The target was a bacterial dehydratase.

Target sequence: MTLWFDDLTVGRAWSGASRTVTEADVDGFAELTWDRFPLHTSEEFAKRTAFGTRIAHGLLGLAFAHGLMWANTHELDDSVIAFIGIRDWKFLGPIYFGDTMRVEYEVVEQRRSTTKPDRGVIEFAVRVINQHGDVVQQGVKTMLIGSEKQ

Starting minibinder sequence: SMKTLFDFLDRFVKKYPNFSQQYYMILASADPKSPYLSRLTIVLLVRFFENMLKNDGDKLSPEDRKYAEDMLKKLKEYKKEVGDKPNARVKF

None of these binders was made or assayed, so every structure and binding effect described here is a prediction.

For M to Q at binder position 25 together with A to R at position 28, predicted binding was far lower than for the starting design, the initial reference. In helix 2, M25 had rested against the target's F51, L92, G93 and P94, while A28 only grazed F91 and L92. The candidate could not be placed reliably. A polar amide may suit that greasy patch poorly, though the bulky arginine could also have been responsible.

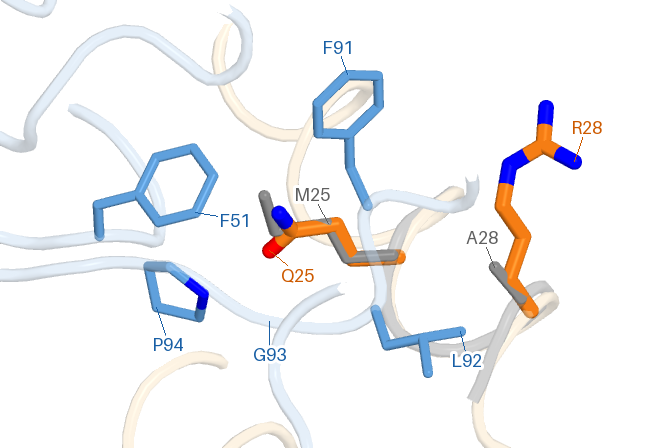
M to Q at 25 and A to R at 28 near target F51 and F91 to P94, with old side chains gray, new ones orange and target residues blue. In every panel, a dashed line is a polar contact in that particular model; the discussion ignores those that don't recur across predictions.

With M to L at position 25 and L to P at position 40, the binder was predicted to fall far short of the reference, and its placement was uncertain. Leucine kept position 25 hydrophobic, but proline may have distorted helix 3, where L40 had leaned on the target's L92 and D134.

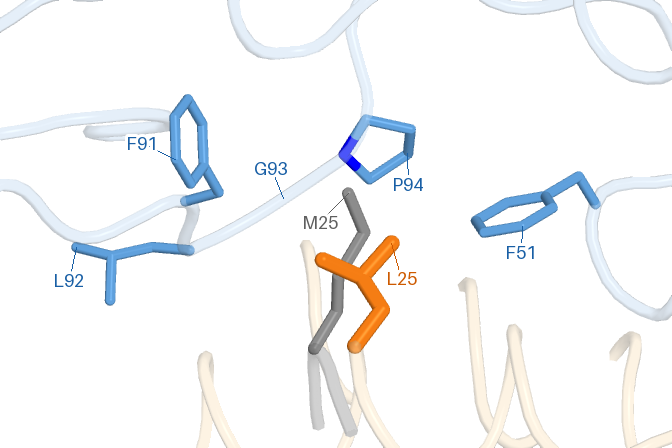
M to L at 25 beside target F51 and F91 to P94.

With F to Y at position 19, Q to K at 21 and A to P at 28, modelled binding was greatly reduced. F19 had touched the target's A50, and Q21 its F51. No dependable complex emerged. A proline within helix 2 was a plausible culprit, but its effect could not be separated from the others.

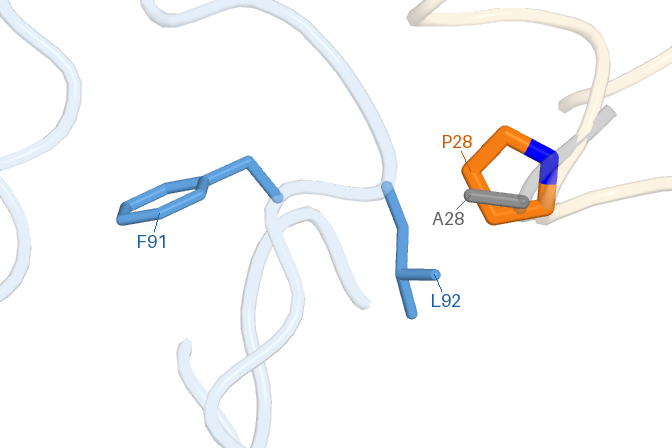
A to P at 28, laid onto the reference's pose, near target F91 and L92.

Edited by Q to W at position 21, R to L at 39 and R to Y at 47, the binder was expected to bind much less strongly, and it had no clear position on the target. R39 had formed a salt bridge with the target's D134, and R47 had hydrogen-bonded to the backbone of F51 while lying against Y96. Losing both charges in helix 3 may have outweighed anything the tryptophan offered.

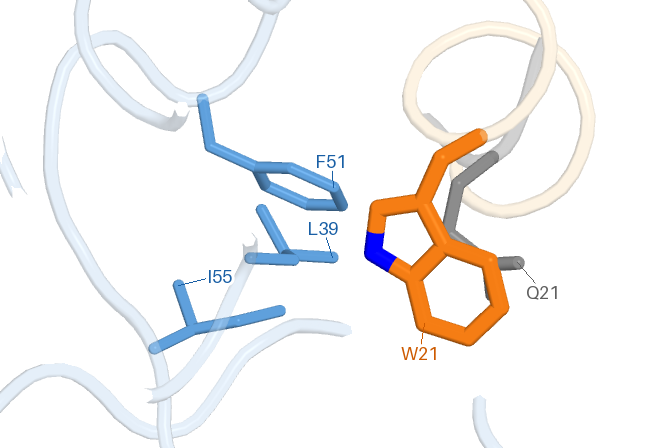
Q to W at 21, laid onto the reference's pose, near target L39, F51 and I55.

For Q to Y at position 22, M to W at 25 and N to Q at 51, computed binding was far lower. The binder's Q22 and N51 had hydrogen-bonded to the target backbone at F51 and A50, respectively. The new arrangement was unresolved, but all three swaps added bulk around the same target loop and may have crowded it.

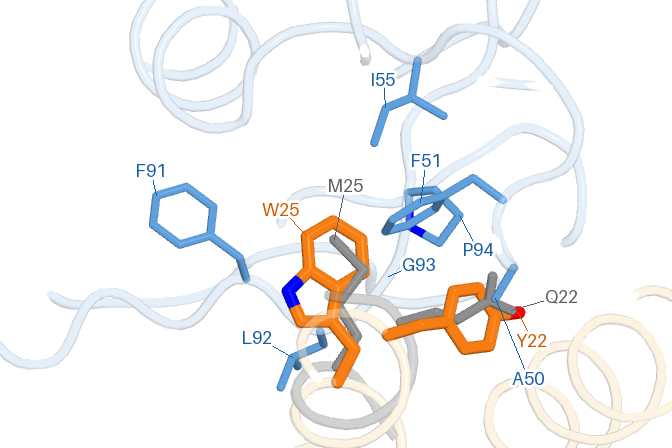
M to W at 25 and Q to Y at 22 near target A50, F51 and F91 to P94.

With M to F at position 25 and R to D at 47, the binder badly underperformed the reference in the prediction, with no trustworthy binding mode. A rigid ring replaced the flexible methionine, and aspartate could not donate the hydrogen bond that R47 had given the target's F51. Either change might explain the loss.

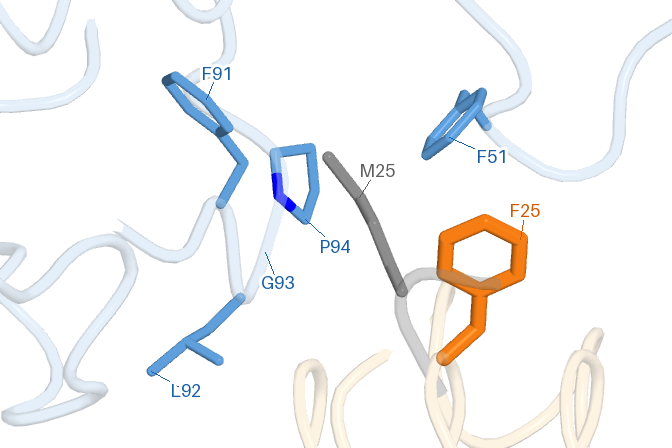
M to F at 25 beside target F51 and F91 to P94.

With Q to R at position 22 alone, predicted binding was sharply reduced. Q22 had nestled against the target's A50 and F51, and its replacement was enough to leave the complex ill-defined. A long, charged side chain probably fitted poorly on this nonpolar surface.

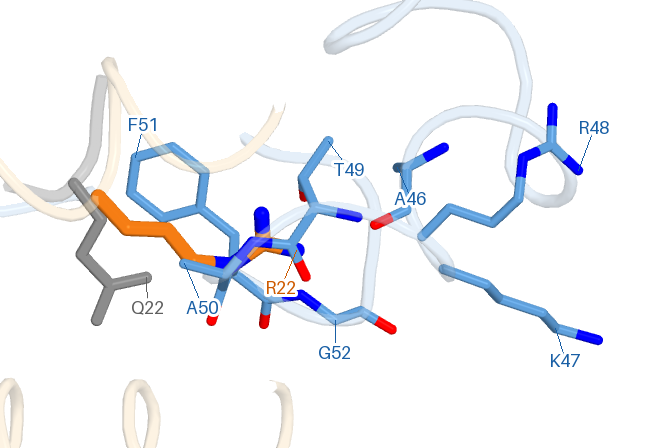
Q to R at 22, laid onto the reference's pose, beside target A46 to G52.

Given D to Y at position 56, the binder was expected to bind more strongly, and this candidate became the reference. Neither residue at this helix 3 position touched the target consistently, so the contacts did not explain the gain.

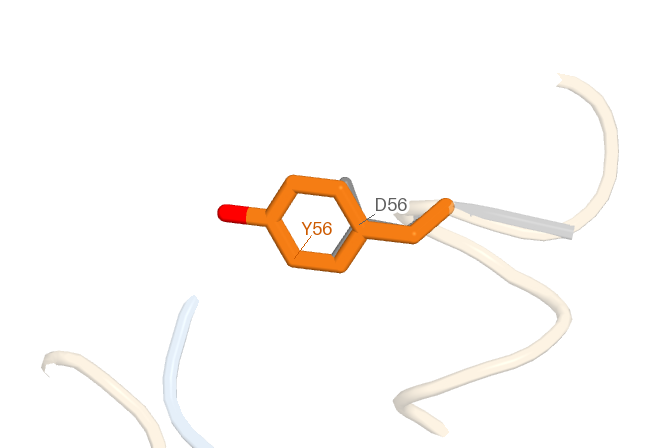
D to Y at 56, with no target residue close enough to be drawn.

For R to N at position 39, predicted binding was far lower. Arginine had lain against the target's H132 and paired with D134, whereas the short, neutral asparagine only brushed D134. This single swap suggested that reach and positive charge mattered here.

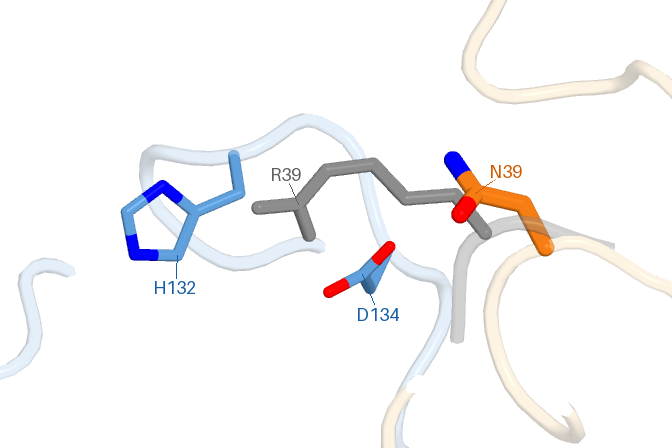
R to N at 39 near target H132 and D134.

With Q to P at position 22, the binder was computed to trail the reference by a wide margin. Proline still touched the target's A50 and F51, but the hydrogen bond to the F51 backbone was gone. Proline also lacks the backbone NH that helices rely on, so strain in helix 2 may have mattered more than that bond.

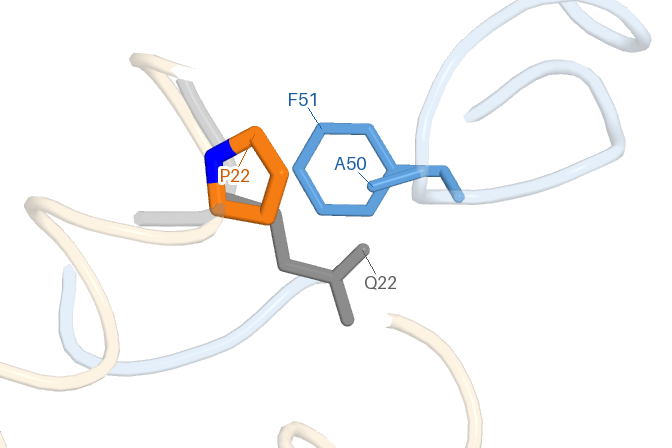
Q to P at 22 beside target A50 and F51.

With A to I at position 28, predicted binding was roughly maintained, and the reference stayed unchanged. Isoleucine settled against the target's K90 and L92, where alanine had made only glancing contact with F91 and L92. There was evidently room, but extra hydrophobic contact brought no clear benefit.

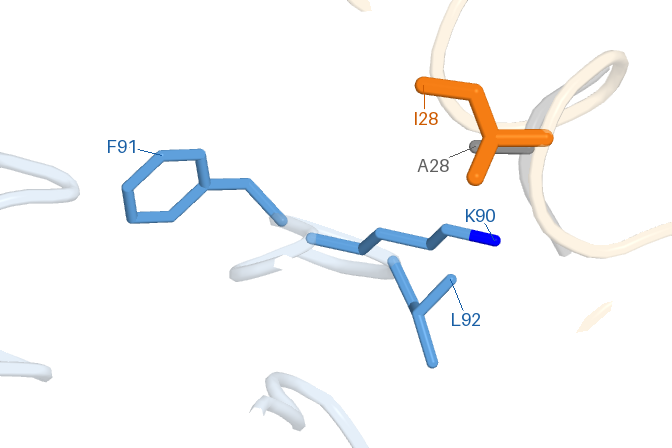
A to I at 28 near target K90, F91 and L92.

Edited by N to F at position 18 and Q to R at 22, the binder was expected to bind far less strongly and could not be positioned with confidence. N18, in helix 2, had hydrogen-bonded to the backbone of the target's R48. Since R22 had already been damaging alone, this said little about phenylalanine.

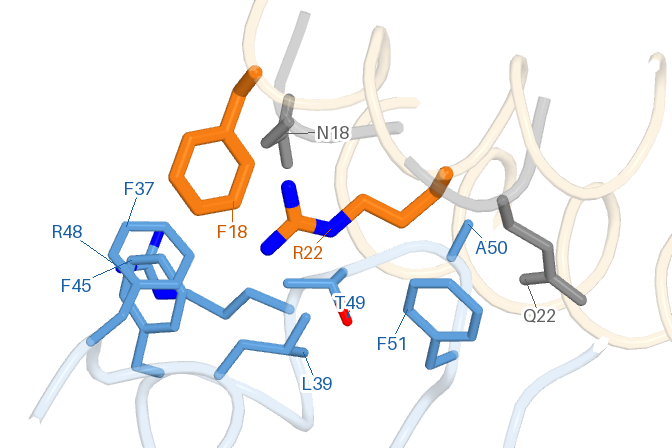
Q to R at 22 and N to F at 18 near target F45 and R48 to F51.

For F to L at position 19, modelled binding was much lower. The ring had covered the target's T49 and A50, but leucine made no lasting contact. Although the binder's L40 picked up target G93, its N18, Q22 and N51 all lost their hydrogen bonds to the target backbone. The ring probably helped seat the binder so that its neighbours could reach their partners.

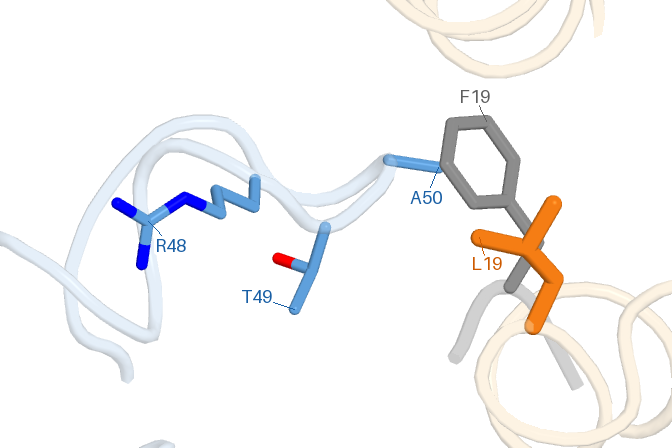
F to L at 19 near target R48, T49 and A50.

With N to L at position 18 and Q to M at 22, the binder was predicted to outperform the reference by a wide margin, and both swaps were carried forward. L18 now lay against the target's F45 and R48, and M22 kept the contact with A50 and F51. Both positions gave up hydrogen bonds to the target backbone, so those bonds were dispensable in this combination. Nonpolar packing likely served this patch better, though neither swap was tried alone.

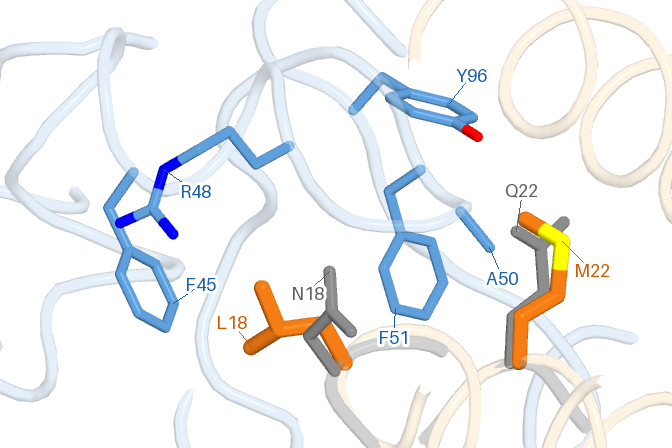
N to L at 18 and Q to M at 22 near target F45, R48, A50, F51 and Y96.

With A to N at position 28, S to N at 29 and L to N at 44, computed binding was enhanced, making this the new reference. N28 hydrogen-bonded to the backbone of the target's F91, and N29 pressed against L92, which serine had scarcely reached. In helix 3, N44 only skimmed L92 to P94, whereas leucine had sat firmly on P94. The gains in helix 2 may have outweighed that looser contact, but no swap could be credited individually.

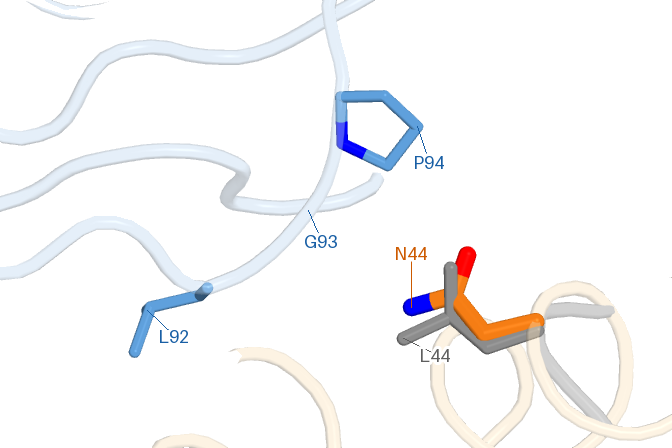
L to N at 44 near target L92, G93 and P94.

Given L to I at position 40, N to Q at 51 and N to R at 55, the binder was expected to bind less strongly. I40 kept the target's D134 but lost L92. Q51 touched A50 and G52 but no longer hydrogen-bonded to A50. R55 preserved asparagine's bond to the K47 backbone and also leaned on that residue. Elsewhere, the binder's L18 gained target T49, while R39 lost H132 and R47 lost its hydrogen bond to Y96. The added packing apparently did not repay these losses.

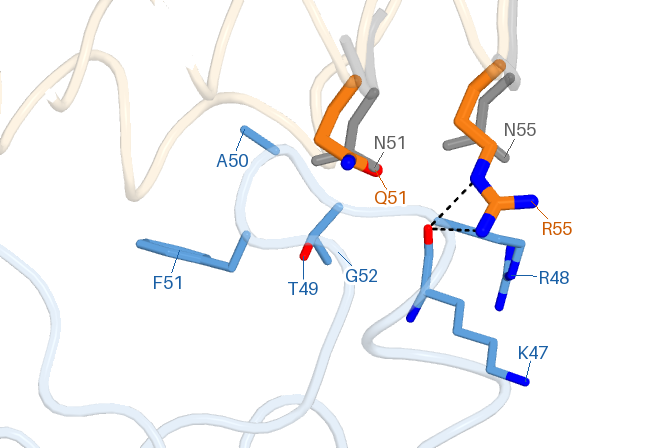
N to Q at 51 and N to R at 55 beside target K47 to G52.

The best design overall therefore carried L18, M22, N28, N29, N44 and Y56. It had a confidently modelled interface and was predicted to bind far better than the start.

Final sequence: SMKTLFDFLDRFVKKYPLFSQMYYMILNNADPKSPYLSRLTIVNLVRFFENMLKNYGDKLSPEDRKYAEDMLKKLKEYKKEVGDKPNARVKF

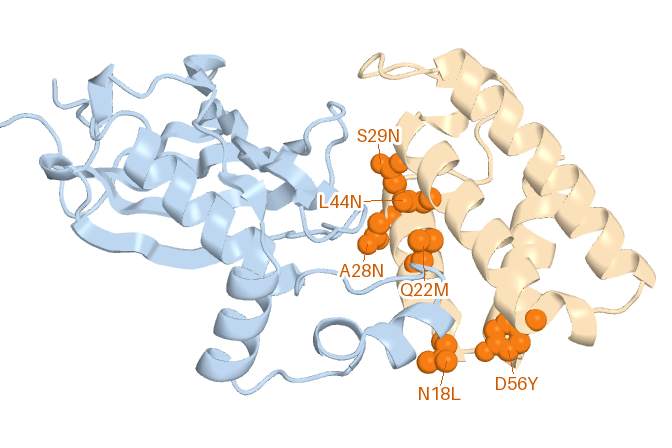
The whole final complex, with the target pale blue, the binder pale orange and the side chains that differ from the start as orange spheres.

On this target, the predictions favor nonpolar side chains along helix 2: binder L18 against target F45 and R48, the F19 ring over T49 and A50, M22 on A50 and F51, and M25 between F51 and the F91 to P94 loop. Around these, they favor a long, positive R39 opposite target D134 and, within a group of swaps, N28 and N29 beside F91 and L92. Binder M25, L40, R47 and N51 appear worth keeping, the latter two for hydrogen bonds to the target backbone, although each was changed only alongside other positions. Y56 is favored for reasons that remain unclear. The predictions argue against proline in the interface helices, arginine at 22, leucine in place of the ring at 19, and a short, neutral residue at 39.